# A nanobody against the helical face of a Fur family regulator

The nanobody covered a largely helical surface near the N-terminus of its target, a Fur family transcriptional regulator. Leucine and isoleucine side chains lay there among aspartates and lysines, with a polar loop along one edge.

Target sequence: MKHNDDLVLDIIKNNTKSLTAYEILSKVQKLKKIQPMSVYRSLKNLQTQGKIHKSNQNKSFLLCNEGDHEHDHNPILVICKDCGKTEELEVNTFSKLLSNLKTKANFQFQNFQMEVSSTCKGCN

Starting nanobody: QLQLVESGGGLVQAGGSLRLSCTASGSTNPAGWFRQGPGKEREFVAVISTSGRTTYYADSVKGRFTISRDNAKNTLYLQMNSLKSEDTAVYYCAAYYRGGNIRLVWGKGTRVTVSS

Co-folded model of the target and the binder:
């Protein structure tokens, strides 16, 4: 049974910004004793289930906009380089662009994640 | 602005039962009960996930205490059975609040005294 997955997801859901693994661990630890590996395991499980995304650029986790659905999708994350605020964008139009690019590449496209560095309106 | 108000504390004989309640002024996320005995540091008692599906207990209370929640009433419960003198403490609820910022918020506590 995945005891800590619900708590970890609750912490991620409850925040207005993406959180690093250390920030998530700190918040869970205020509620109960927990080993860091238990948090890391829960993060991996939640990613595999499609409930959260990890930004590789800032090592943080955010709720998937479609995360209550178990399908994989190809997220686009926009990251503020000044404050680290991270959002997932709606990508329906981008999927059409990718279909066009598949005919030009020598690769079989798999799942992907795109990360876009930007400046959020609050930092402009 | 989040307020957590505990109630249900009192004097009870060993072996008895009490039910504590914690009412929140708004929606909460994962929440728990903590206690502080005389001359001791505050310690974890029980925690419950937002949905109510996942619970954790300190070893000292496992099997005797049950945490639950009613999200429609913004209320957290602690059913305490088979009480012992070492359960004497001020009991606090704590919850992560969702209101634009997340932080752990504490109630003011309710006293439970278990007499032999």

All structures and outcomes here came from computation, so they are plausible predictions that no experiment has checked. Numbering runs sequentially along each chain, without an antibody scheme. Target residues are labelled as such, and all others belong to the nanobody. Each design was made from, and compared with, the current lead, initially the starting nanobody.

## Along the target's first helix

With I48F, predicted affinity was lower. The isoleucine had only grazed target L7, and the phenylalanine variant could not be placed reliably on the target. So slight a contact explained little, though the larger ring may have disturbed the nanobody's own packing.

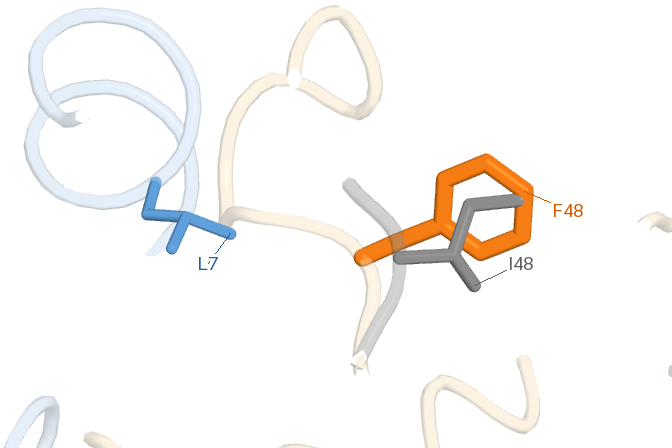
I48F is overlaid on the earlier pose near target L7, with the old side chain gray, the new one orange and the target blue. Dashes in these pictures mark polar contacts in a single prediction; only those that persist from model to model count as bonds in the text.

N29V was also expected to reduce affinity. The asparagine had rested against target N14 and hydrogen-bonded to it, whereas valine left the binding mode uncertain. A branched, nonpolar side chain was probably an awkward neighbour for that amide.

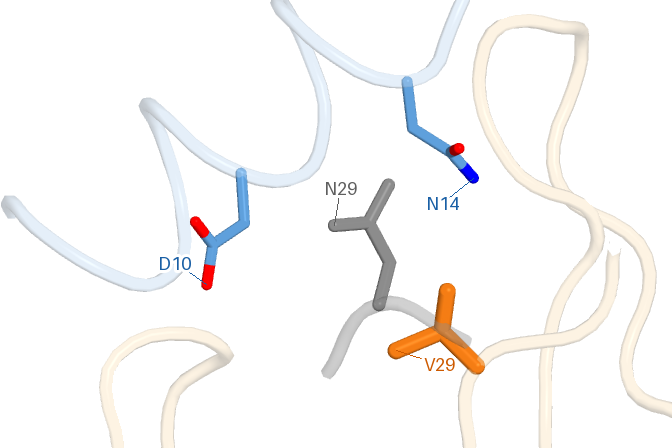
N29V is laid onto the earlier pose beside target D10 and N14.

Y97T gave higher predicted affinity and became the current lead. The tyrosine had bonded to target N14 through its backbone. Threonine made no consistent contact, but nearby G99 gained a main-chain hydrogen bond with target N14, suggesting that removing the ring let the loop settle differently.

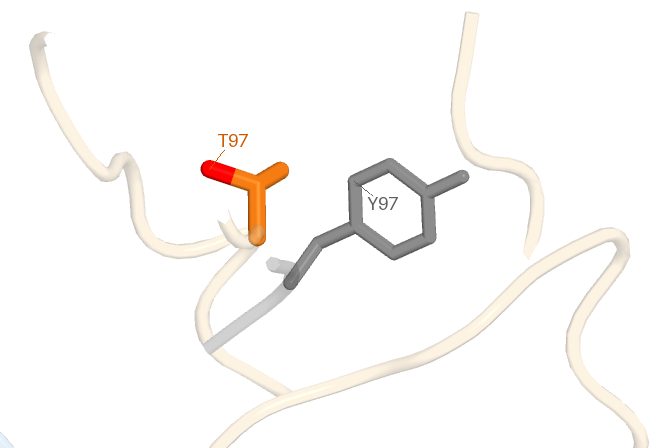
Y97T is shown with no target residue near enough to draw.

Predicted affinity fell with S49G. Both residues only brushed target D10, but P30 lost its packing against target L31, while T54 and Y56 gained contact with target H3. Glycine may have loosened the strand that positioned this part of the interface.

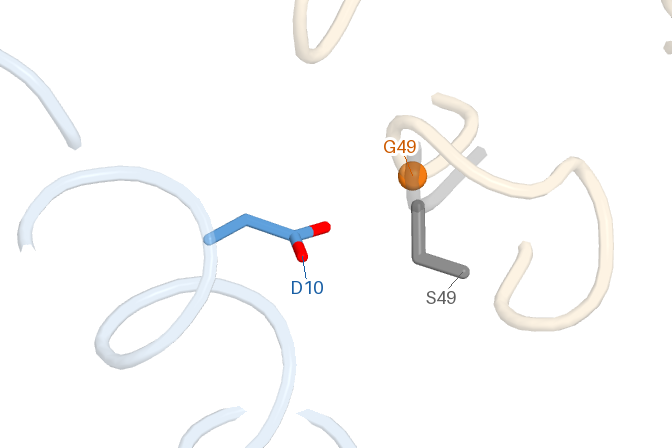
S49G appears beside target D10.

## Between the target's N-terminus and K32

Y56A left predicted affinity about the same and was not kept. The tyrosine had lain against target K2, L7 and K32 and hydrogen-bonded to the backbone of target H3. Alanine scarcely reached target H3 and K32. New packing between T54 and target H3 may have compensated, but the contacts did not fully explain the tolerance.

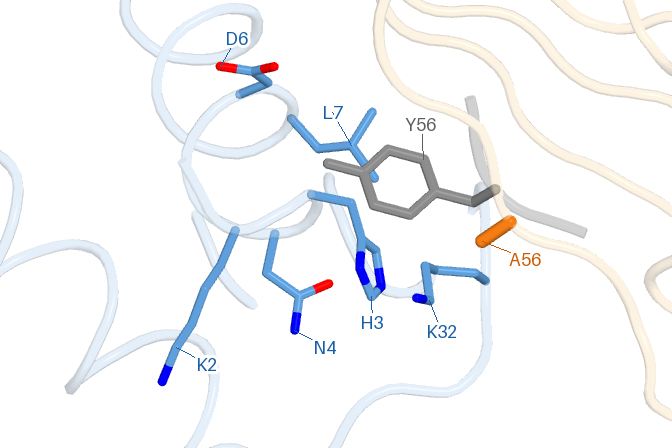
Y56A is shown among target K2, H3, N4, D6, L7 and K32.

Y56W was expected to enhance affinity, and it joined Y97T in the current lead. Tryptophan kept the bond to the target H3 backbone and packed against target H3, D6, L7 and K32, its broader ring plausibly covering this patch more fully. Contacts shifted elsewhere too: T50 gained a hydrogen bond and packing with target N14, while P30 and V47 lost packing with target L31 and L7, respectively.

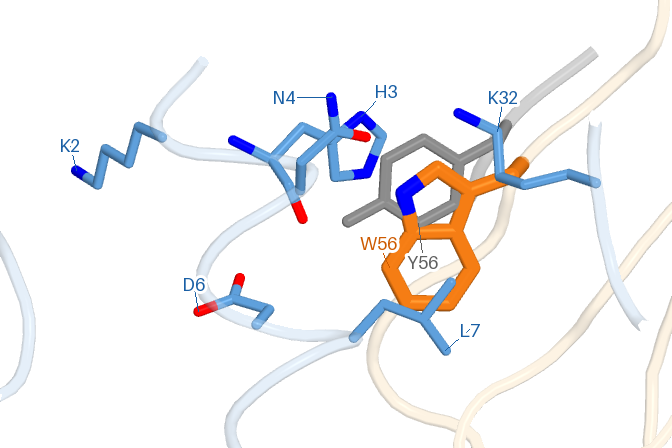
Y56W is shown with target K2, H3, N4, D6, L7 and K32.

## The polar loop and its flanking helices

G100P made no appreciable difference to predicted affinity. The glycine backbone had bonded to target N15, T16 and K17. Proline, which lacks an amide hydrogen, kept only the bond to target N15, so the full network seemed dispensable.

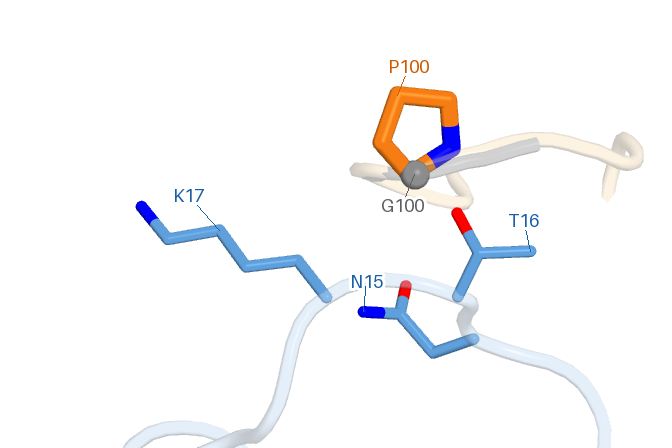
G100P lies alongside target N15, T16 and K17.

Predicted affinity was far lower for L104K. Leucine had leaned against target K30, and the lysine variant found no dependable placement. The likely cause was a positive charge set beside another, where a nonpolar side chain had suited the target lysine's hydrocarbon stem.

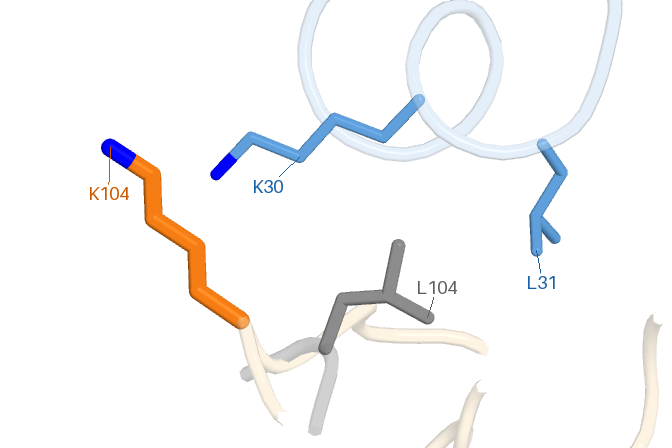
L104K is superimposed on the earlier pose near target K30 and L31.

T50S was expected to leave affinity essentially unchanged. Serine retained the backbone hydrogen bond to target D10 but lost threonine's side-chain bonds to target D10 and N14. P30 gained packing against target L7 and L31, perhaps offsetting those losses and the contacts W56 gave up.

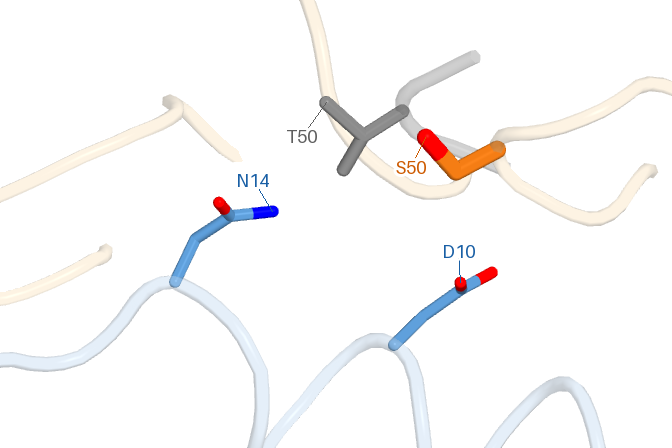
T50S is drawn with target D10 and N14.

## The hydrophobic patch around target L31

V47Y sharply lowered predicted affinity. Valine had sat directly against target L31, and with tyrosine no convincing complex emerged. The site probably had room for a compact aliphatic group but not for a phenol ring.

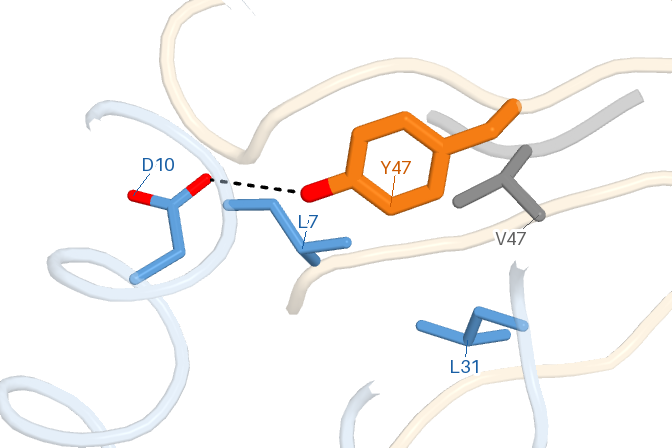
V47Y is shown near target L7, D10 and L31.

Y96W, too, was expected to reduce affinity greatly. Tyrosine had packed against target I11, K27 and L31 while hydrogen-bonding to the target K27 backbone. Tryptophan kept that packing and reached target K30, but the bond disappeared, as did the contacts of T50 with target N14. Extra ring surface apparently could not make up for the missing hydroxyl and the altered fit.

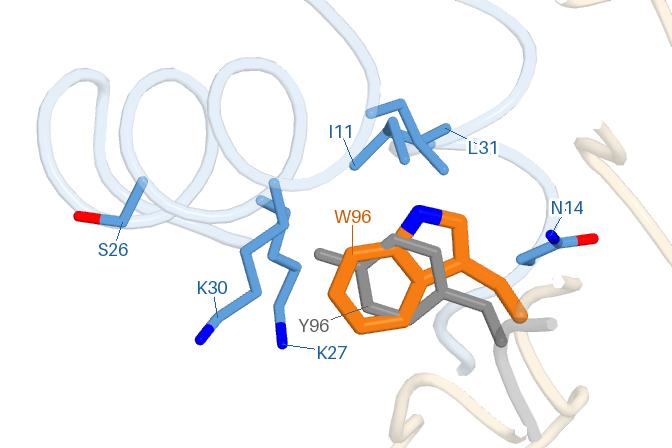
Y96W is surrounded by target I11, N14, S26, K27, K30 and L31.

## Around target N14 and D6

Predicted affinity was higher with N29G, which was carried forward alongside Y97T and Y56W. Asparagine had packed against target N14 and bonded to its backbone, whereas glycine hardly met it. R98 now hydrogen-bonded to target N14, T54 bonded to target D6 and P30 packed against target L7, although some backbone bonds to the target loop were lost. Given the valine result, space or backbone freedom seemed more useful here than a side-chain contact.

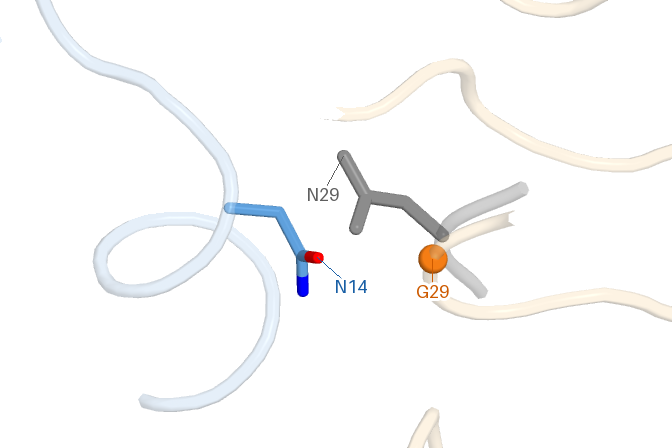
N29G appears next to target N14.

G99N had little effect on predicted affinity. Either residue made the same main-chain hydrogen bond with target N14, an interaction that needed no particular side chain.

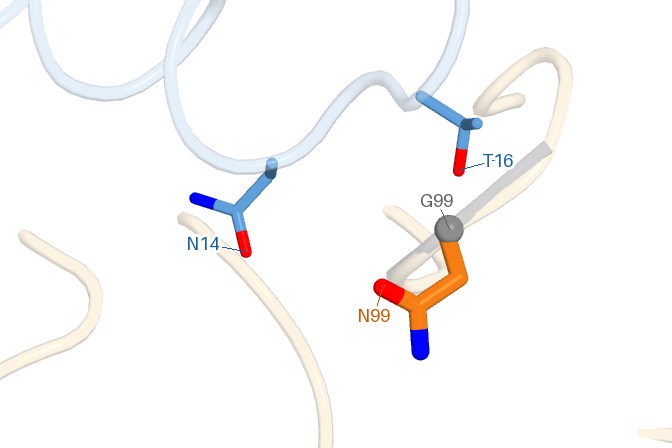
G99N is drawn beside target N14 and T16.

With T54R, predicted affinity held steady. Threonine had packed against target H3 and D6 and hydrogen-bonded to the aspartate. Arginine lay against target D6 and formed a salt bridge with it. The cost of desolvating and ordering a long, charged side chain may have cancelled the attraction.

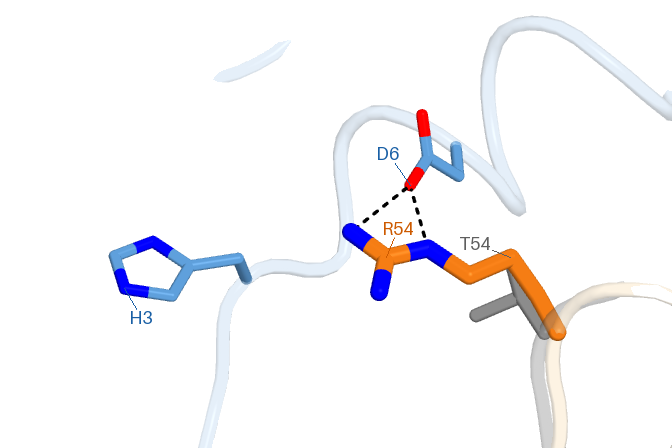
T54R is shown with target H3 and D6.

## Target K27 and the rim of the site

Y96Q lowered predicted affinity. Glutamine preserved the hydrogen bond to the target K27 backbone and the contact with target L31, but lost tyrosine's packing against target I11 and K27. Read together with Y96W, this suggested that the position needed both the ring and a well-placed hydrogen-bond donor.

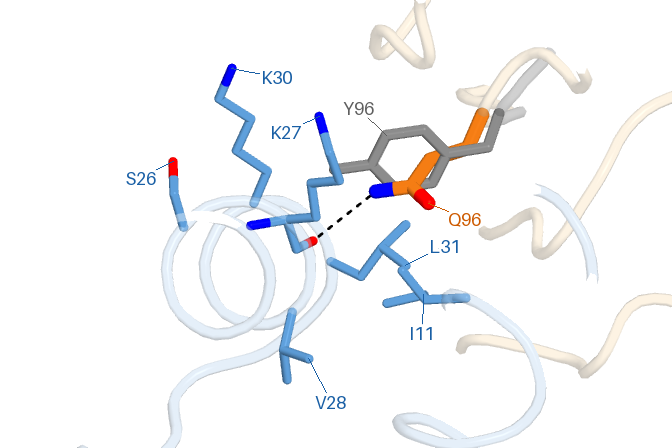
Y96Q sits among target I11, S26, K27, V28, K30 and L31.

The T54V design roughly matched the current lead in predicted affinity. Valine, similar in shape to threonine, kept the packing against target H3 and D6 without the hydrogen bond. That bond therefore appeared to contribute little.

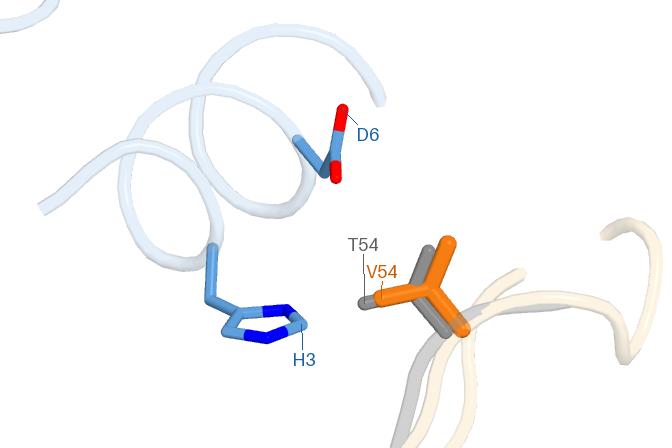
T54V is drawn against target H3 and D6.

N101S was expected neither to enhance nor to reduce affinity. The asparagine's hydrogen bond to target K27 was lost, and serine only skimmed target N15 and K17. Water could probably satisfy the lysine about as well.

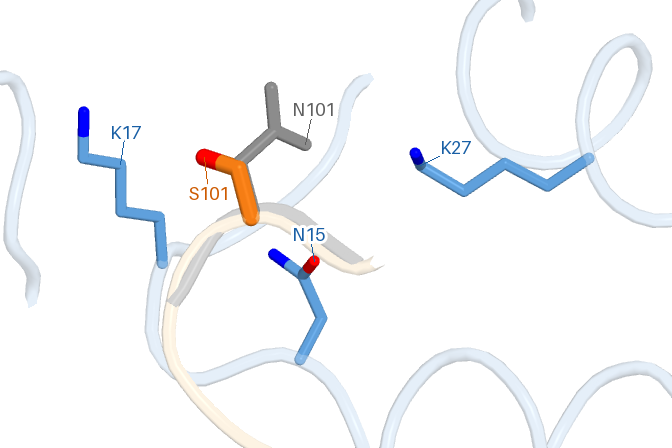
N101S appears with target N15, K17 and K27.

For G100L, predicted affinity was again similar. Glycine's backbone bonds to target T16 gave way to bonds with target N15 and K17, and leucine reached target K17, C83 and K85. N101 meanwhile lost its bond to target K27, and the added packing brought no evident net benefit.

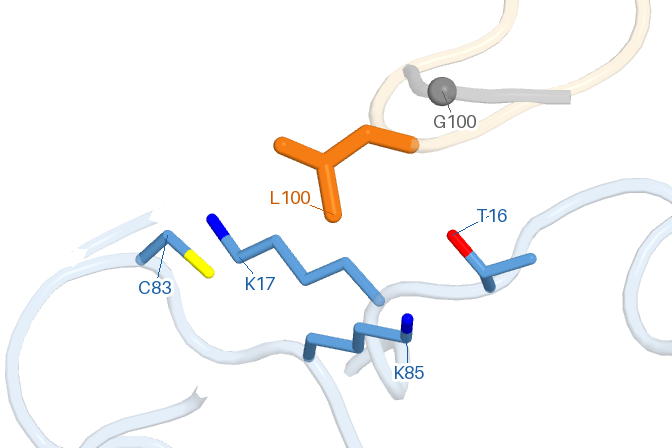
G100L is shown near target T16, K17, C83 and K85.

G100S likewise left predicted affinity about where it was. The backbone bonded to target N15 in place of target T16, whose main chain paired with G99 instead. L104 gained contact with target L31, and N101 let go of target K27. The loop seemed able to exchange partners at little cost.

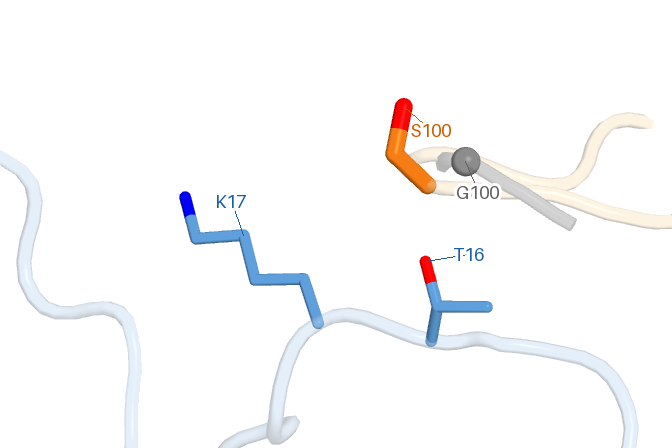
G100S lies beside target T16 and K17.

## The interface as a whole

The best design overall combined N29G, Y56W and Y97T. Its predicted affinity was far higher than that of the starting nanobody, and its interface was modelled with moderate confidence.

Final nanobody: QLQLVESGGGLVQAGGSLRLSCTASGSTGPAGWFRQGPGKEREFVAVISTSGRTTWYADSVKGRFTISRDNAKNTLYLQMNSLKSEDTAVYYCAAYTRGGNIRLVWGKGTRVTVSS

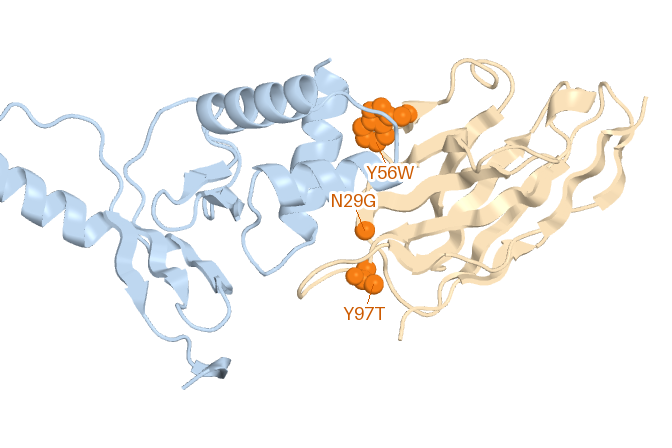
The whole final complex shows the target in pale blue and the nanobody in pale orange, with side chains that differ from the start as orange spheres.

The predictions favored a closely fitted hydrophobic centre. F34, V47 and Y96 gathered around target L31, flanked by F44 against target K32, I102 against target I11 and K27, and L104 against target K30, although F34, F44 and I102 were never varied. Position 47 did best with compact valine, 104 with nonpolar leucine, and 96 with tyrosine, which supplied both packing and a bond to the target backbone.

Around that centre, the predictions preferred a broad tryptophan ring at 56, glycine at 29 and threonine over tyrosine at 97, the latter two probably helping the loops settle around target N14. Positions 50, 54 and 99 to 101 tolerated the edits tried, and neither a salt bridge nor extra packing there raised predicted affinity. The changes to avoid, by these predictions, were aromatic bulk at 47 or 48, glycine at 49, valine at 29, a positive charge facing target K30, and any replacement for Y96 that sacrificed either its packing or its hydrogen bond.